Scientist: The target is a type II toxin-antitoxin system RelE/ParE family toxin from Capnocytophaga canimorsus.

Target sequence: MSRLVVWTRIAENELYNSLDYWMKHNKSSVYSNKVFSSVQANLKLLIKNPYLGSPFRYAGVRRFTIMKRFSLYYYFDDDYLYIVHFWDNSRDLENF

Starting minibinder: MSLREKFSKIDDELEELGVLPDDYEEYIDELQDFIFELQEEVEKTGEPASEEQLEKLEEQMEKYADKLEEVVKKAREKKAKQ

Predicted structure:
């Protein structure tokens, strides 16, 4: 059974902001295109097996890491997978 | 019982018993290691995961669910002895 993916406005903005950051940082779209493609490929895994992400703080919220760097935060029901945050873990470390 | 139903039941029982992810972190880490290896293979080819890779993933998910059921069983036994 496959679910439909729904992005919150916050999560969608976080994704695009991250893609834009890496495009400007690298002066190239190559890495950002790779990130976008990886997100889409991994969402196909999650809609089939939403329990692949690990439980996270809030009840029902799970975290799934992509490219060992980016985290998708989501919850789900039988029909939908709801992406509520997209986070670039490496930028927190770099800005620290 | 489907894998989805099995995990839903496990999640409810772990919450009821107050078992936290830290208490079974090694099983979470094992599954995540397998997932990272699969992700690297898919990223290298640029193609979607094959049916064989998805079958192996489901086998790993079943093993993970079995280990979590043992965590639930042990937590219930501990509570019953109190």
């Amino acid at each position: 059974m496959s679910r439909l993916v729904v992005w919150t406005r916050i999560a969608e903005n976080e994704l695009y902001n991250s893609l834009d950051y890496w495009m400007k940082h690298n002066k190239s779209s190559v890495y950002s295109n790779k990130v976008f493609s990886s997100v889409q490929a991994n969402l196909k895994l999650l809609i089939k097996n939403p329990y692949l992400g690990s439980p996270f703080r809030y009840a029902g919220v799970r975290r799934f890491t992509i490219m060992k760097r980016f985290s998708l935060y989501y919850y789900f029901d039988d029909d939908y997978l709801y992406i509520v945050h997209f986070w670039d873990n490496s930028r927190d470390l770099e800005n620290f | 019982m489907s894998l989805r139903e099995k995990f839903s039941k496990i999640d409810d029982e772990l919450e009821e018993l107050g078992v936290l992810p830290d208490d079974y972190e090694e099983y979470i880490d094992e599954l995540q290691d397998f997932i990272f290896e699969l992700q690297e293979e898919v990223e290298k080819t640029g193609e979607p995961a094959s049916e064989e890779q998805l079958e192996k993933l489901e086998e790993q998910m079943e093993k993970y669910a079995d280990k979590l059921e043992e965590v639930v069983k042990k937590a219930r036994e501990k509570k019953a002895k109190q």

Colleague: All the structures and binding outcomes here are computer predictions, not measurements.

Scientist: What happens with R4E and D11F, in the binder's first helix?

Colleague: Arg4 sits near the target's like-charged Arg3, and Asp11 forms a salt bridge with target Arg62. Predicted affinity is higher, so this mutant becomes the incumbent. The binder shifts, and Glu4 pairs with Arg3 and touches target Tyr51, though it lies near the target's acidic Asp78. Phe11 rests against the target's Tyr51, Pro55 and Arg62. Relieved repulsion and added nonpolar contact could both contribute.

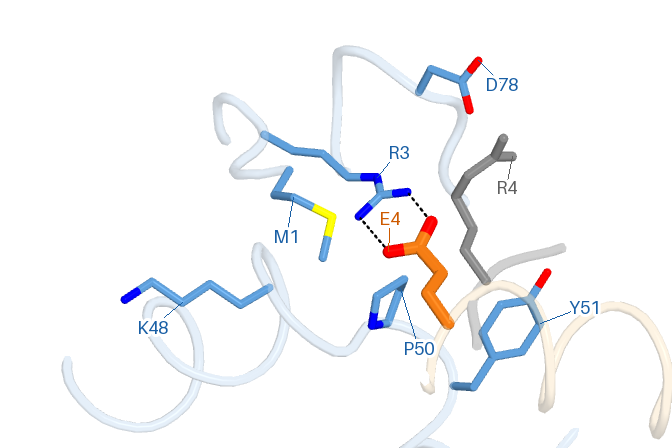
R4E near target Arg3, Tyr51 and Asp78, with the old side chain gray, the new one orange and target residues blue. These views use one predicted model apiece and draw its polar contacts as dashes; the text follows the consensus of the predictions, so the two can differ.

Scientist: Building on that, what about F11Y with F36L?

Colleague: Phe11 has the contacts just described, and Phe36, in the second helix, lies against target Met67 and Lys68. Predicted affinity is much lower, and no reliable binding arrangement emerges. The added hydroxyl may fit poorly, or leucine may cover too little surface. The incumbent stays.

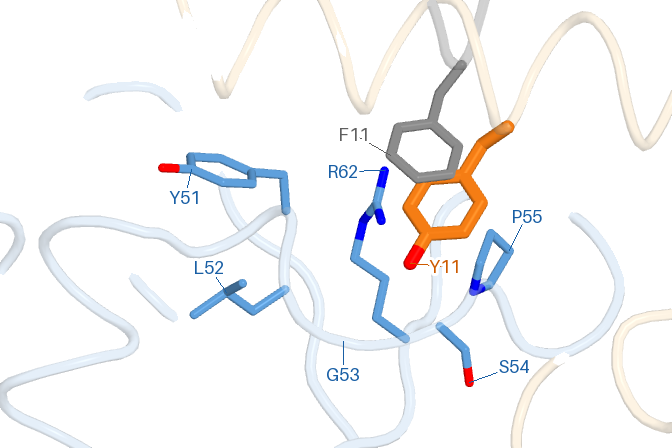
F11Y with target Tyr51, Pro55 and Arg62.

Scientist: And Q39R with E43R, in the second helix?

Colleague: Gln39 hydrogen-bonds to target Asn42, while Glu43 only grazes target Lys34. This mutant has far lower predicted affinity and cannot be placed with confidence. Added positive charge near Lys34 may be unwelcome, as may the loss of the glutamine's bond.

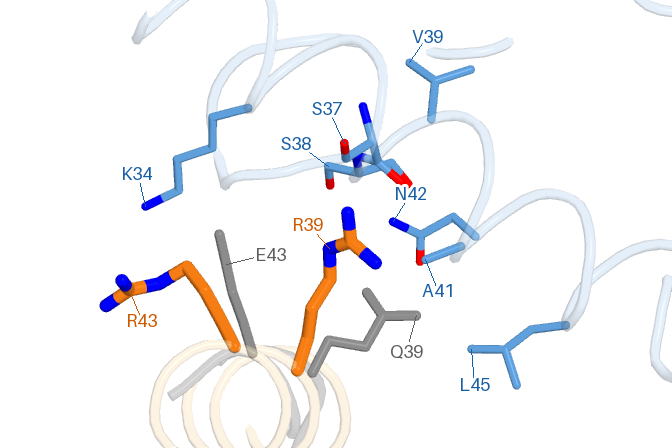
Q39R and E43R laid onto the earlier design's pose, near target Lys34, Ser38 and Asn42.

Scientist: How do D33W and Y64V fare?

Colleague: Both positions are peripheral: Asp33 brushes target Lys68, and Tyr64, in the third helix, brushes target Tyr51. Predicted affinity comes out lower. Trp33 still only skims Lys68, and Val64 has no lasting target contact. Elsewhere, binder Tyr24 loses target Pro55, and binder Glu25 loses its salt bridge to target Arg63. The local contacts don't explain those losses.

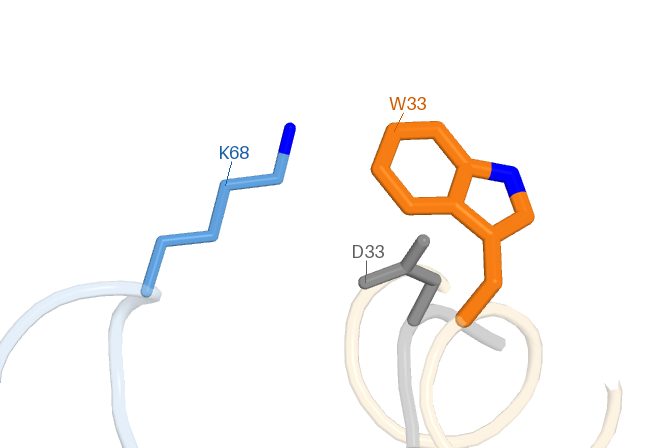
D33W beside target Lys68.

Scientist: What about E4W with E40Y?

Colleague: Each glutamate forms a salt bridge, Glu4 with target Arg3 and Glu40 with target Lys34. Predicted affinity is much lower, with no dependable model of the complex. Giving up those charge pairs for bulky rings is a plausible cause, though I can't divide the blame.

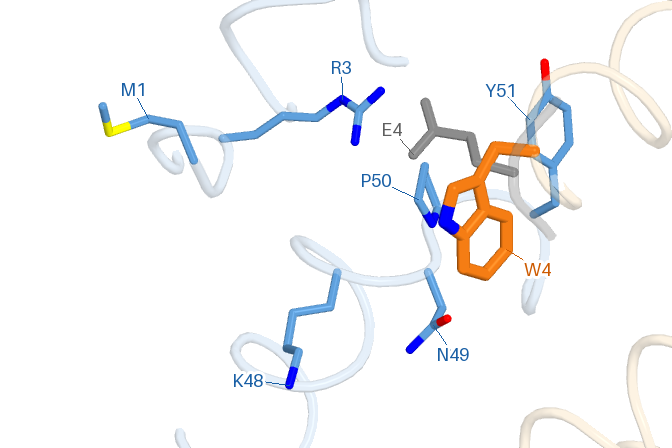
E4W with target Arg3, Pro50 and Tyr51.

Scientist: Suppose the changes are E4N and M61I.

Colleague: Glu4 pairs with Arg3, and Met61, in the third helix, touches Asn49 and Leu52 in a target loop. The result is lower predicted affinity. Asn4 hydrogen-bonds to the backbone of target Lys48 but has no salt bridge, and Ile61 keeps Leu52 while losing Asn49. Binder Ile35 also loses Leu52. A neutral residue may be a poor partner for Arg3, or branched isoleucine may lack the reach for Asn49.

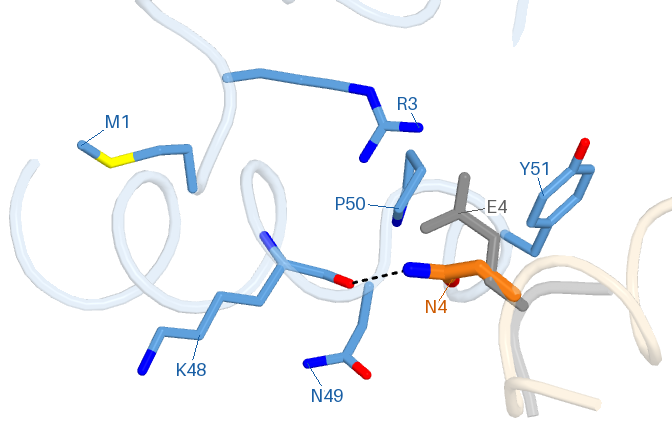
E4N near target Arg3, Lys48 and Tyr51.

Scientist: What does F11L do alone?

Colleague: It replaces the ring lying against target Tyr51, Pro55 and Arg62. Predicted affinity is far lower, and the binder has no convincing placement. Being hydrophobic is apparently not enough here. Phenylalanine's broad, flat face probably fits those side chains in a way leucine cannot.

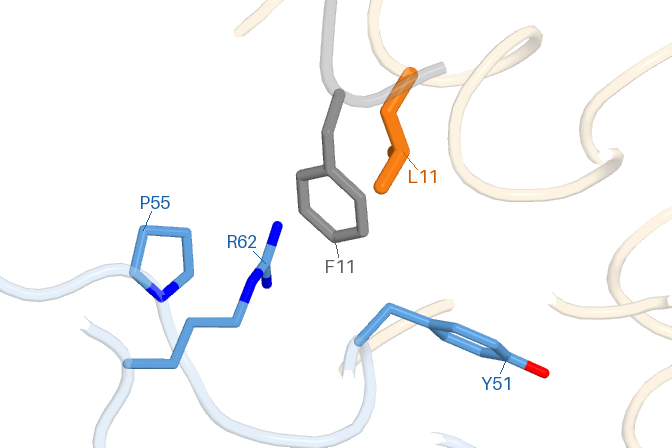
F11L with target Tyr51, Pro55 and Arg62.

Scientist: And E43W?

Colleague: Glu43 makes only glancing contact with Lys34, on a target helix. Predicted affinity is higher, making this the incumbent. Trp43 settles against target Lys34 and Ser37. Its large ring likely covers surface that glutamate left unused, including the nonpolar stem of the lysine.

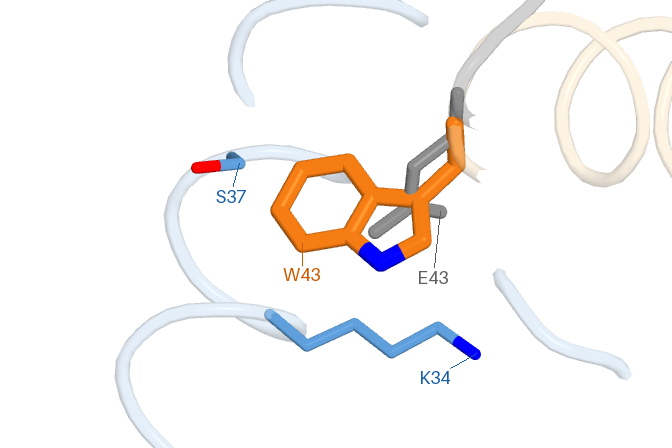
E43W beside target Lys34 and Ser37.

Scientist: With Trp43 in place, what about I28R and E37R?

Colleague: Both are in the second helix, where Ile28 leans on target Ser54 and Glu37 just reaches target Lys68. The pair gives much lower predicted affinity. Arg28 hydrogen-bonds to Ser54, and Arg37 holds no consistent target contact. Binder Tyr24 loses target Pro55, and binder Gln32 loses a bond to the backbone of target Thr65. A long charged side chain may disturb the fit at Ser54, or the extra positive charge may suit this basic surface poorly.

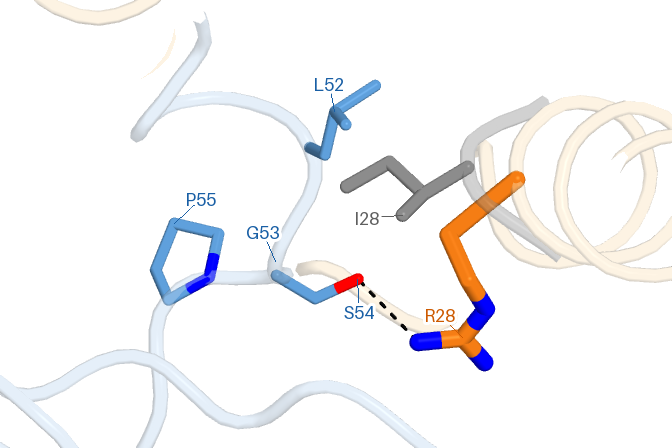
I28R near target Leu52, Ser54 and Pro55.

Scientist: How about I35Y with Q39Y?

Colleague: Ile35 nestles against the target's hydrophobic Leu52 and Phe64, and Gln39, a helical turn away, bonds to target Asn42. Predicted affinity is far lower, and the prediction settles on no trustworthy complex. The rings may crowd a close-fitting region, and tyrosine is unlikely to reproduce the glutamine's hydrogen bond.

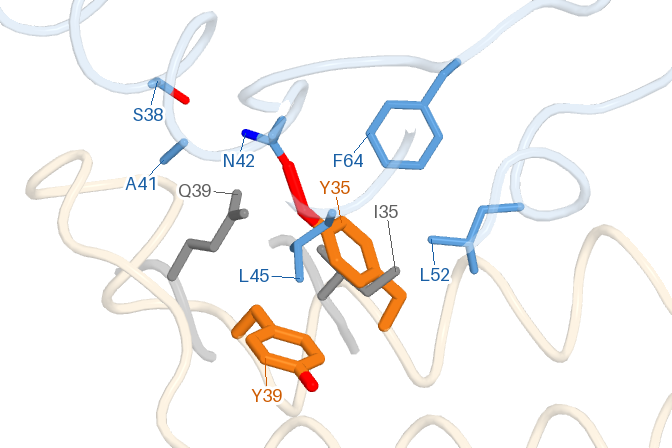
I35Y and Q39Y with target Asn42, Leu45, Leu52 and Phe64.

Scientist: What comes of F36E?

Colleague: Phe36 covers target Met67 and Lys68. With glutamate, predicted affinity is lower. Glu36 touches Lys68 without forming a salt bridge and loses Met67, while binder Ser8 lets go of target Tyr51. This spot seems to benefit more from a ring's surface than from an opposite charge.

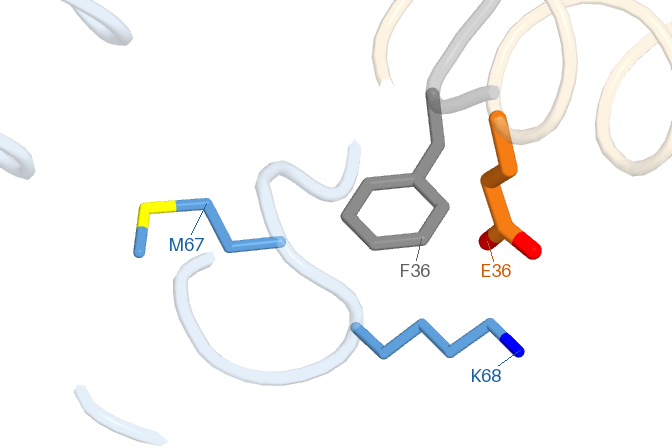
F36E beside target Met67 and Lys68.

Scientist: And L31W, in the second helix?

Colleague: Binder Leu31 rests on target Leu52. Here predicted affinity is much lower. Trp31 keeps that contact and adds a hydrogen bond to the Leu52 backbone, but the binder moves. Its Gln32 loses a bond to that backbone, and its Ile35 loses contact with Leu52. The larger ring probably pushes its neighbours out of place, costing more than it adds.

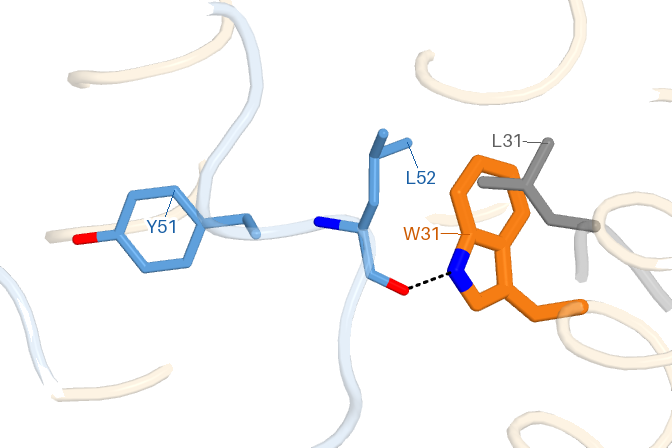
L31W with target Tyr51 and Leu52.

Scientist: What about Y24W?

Colleague: Tyr24, in the second helix, lies against Pro55 in the target loop. Far lower predicted affinity follows, with no credible bound arrangement. Aromatic rings often sit well on proline, so tryptophan's size or shape may be the trouble, but the contacts don't settle it.

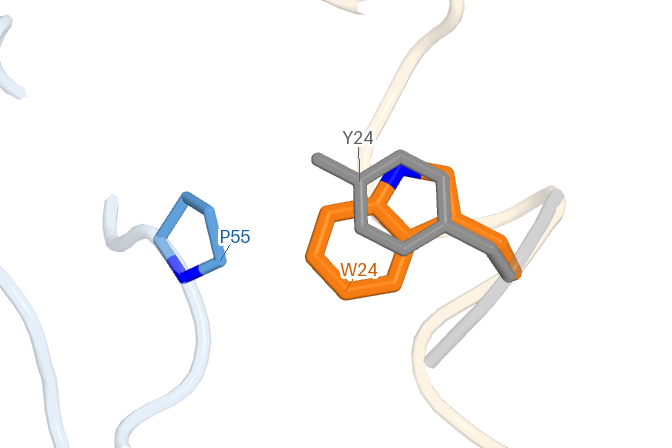
Y24W beside target Pro55.

Scientist: What happens with M61Q?

Colleague: Met61 touches target Asn49 and Leu52. Predicted affinity is much higher, and this mutant takes over as the incumbent. Gln61 keeps Leu52 and hydrogen-bonds to Asn49. Binder Glu4 also gains target Asn49 and Pro50, and binder Ile35 gains target Leu45. Glutamine likely works because it has roughly methionine's reach but ends in an amide that complements asparagine. The shorter isoleucine offered neither feature.

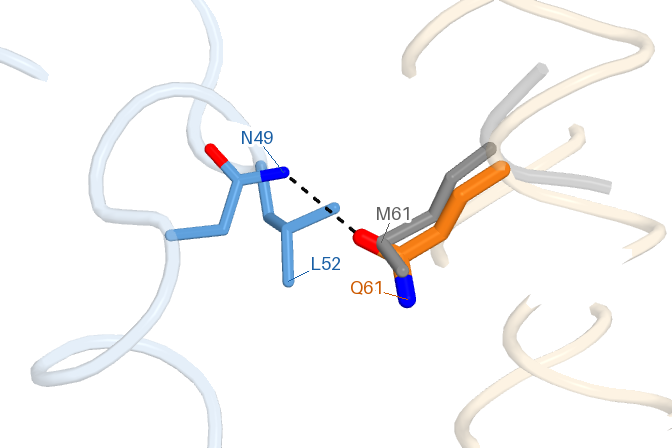
M61Q with target Asn49 and Leu52.

Scientist: From there, what about E4L and E40Q?

Colleague: Glu4 pairs with target Arg3 and touches the loop from Asn49 to Tyr51, while Glu40 pairs with target Lys34. Predicted affinity ends up far lower, and the binder's position becomes uncertain. Even glutamine, so like glutamate in shape, cannot keep a salt bridge. Lost charge pairing is a likely cause, though neither change is tested alone.

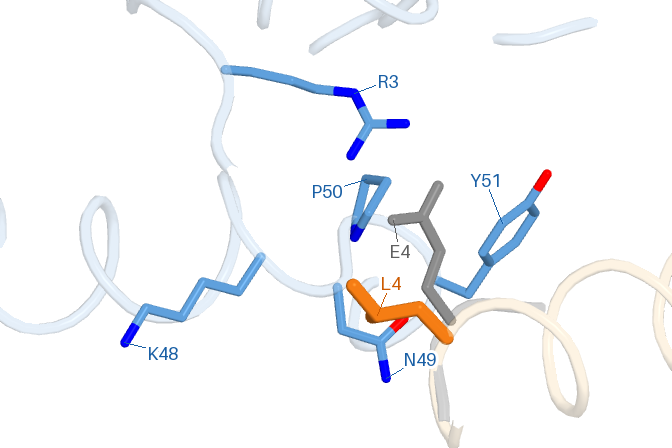
E4L laid onto the earlier design's pose, near target Arg3, Asn49, Pro50 and Tyr51.

Scientist: And F36Y with Q53K?

Colleague: Phe36 lies on target Met67 and Lys68, and Gln53, in the third helix, has no regular target contact. This mutant's predicted affinity is higher, so it becomes the incumbent. Tyr36 keeps the old contacts and adds target Thr65, while Lys53 still has no partner on the target. The binder shifts, bringing its Gln39 into a hydrogen bond with the Thr65 backbone, although its Ser8 loses target Tyr51. Tyrosine's wider coverage could explain the gain, but an indirect effect of Lys53 can't be excluded.

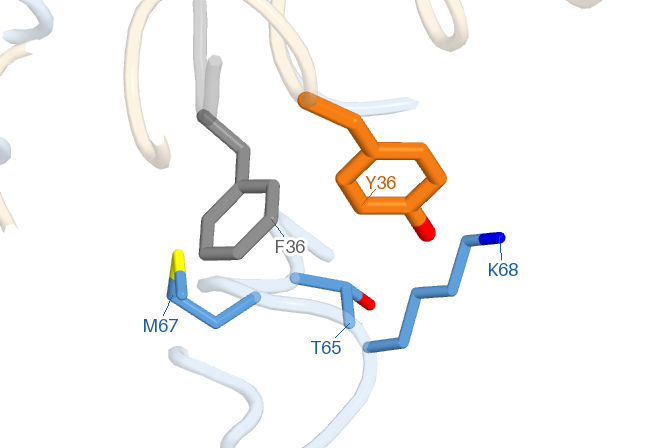
F36Y with target Thr65, Met67 and Lys68.

Scientist: Which design is best overall?

Colleague: That incumbent, which carries R4E, D11F, F36Y, E43W, Q53K and M61Q. Its modelled interface is confident, and its predicted affinity is much higher than the starting design's.

Final sequence: MSLEEKFSKIFDELEELGVLPDDYEEYIDELQDFIYELQEEVWKTGEPASEEKLEKLEEQQEKYADKLEEVVKKAREKKAKQ

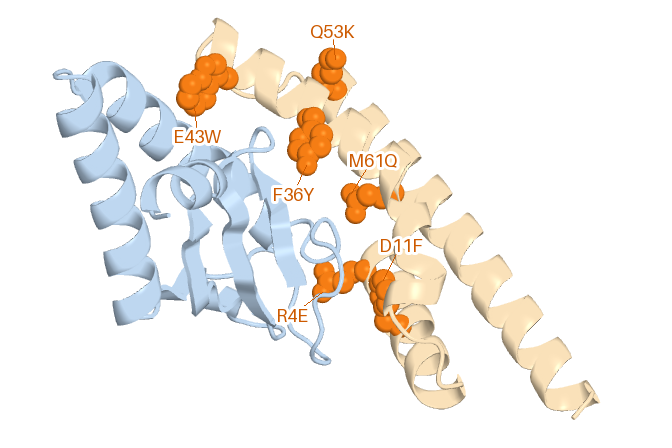
The whole final complex, with the target pale blue, the binder pale orange and side chains that differ from the start as orange spheres.

Scientist: So what does this target want from a binder?

Colleague: The predictions favor closely fitted cover over its loop from Asn49 to Pro55. Binder Phe7 and Phe11 meet target Tyr51, and Phe11, Pro21 and Tyr24 meet target Pro55. Binder Ile28 sits on target Ser54, while the aliphatic Leu31, Ile35 and Leu57 gather around target Leu52.

Beside that core, they favor an aromatic ring at binder position 36 for target Met67 and Lys68, and tryptophan at 43 for the target helix around Lys34. Glutamines suit binder positions 39 and 61, bonding to target Asn42 and Asn49. Acidic residues appear useful at binder positions 4 and 40, toward target Arg3 and Lys34, though that evidence comes from paired changes.

They disfavor leucine at binder position 11, glutamate at 36, and tryptophan at 24 or 31. Less certainly, they argue against tyrosines at 35 and 39 and added arginines along the second helix. Extra bulk seems to help where target surface lies unused, and to hurt where the fit is already close.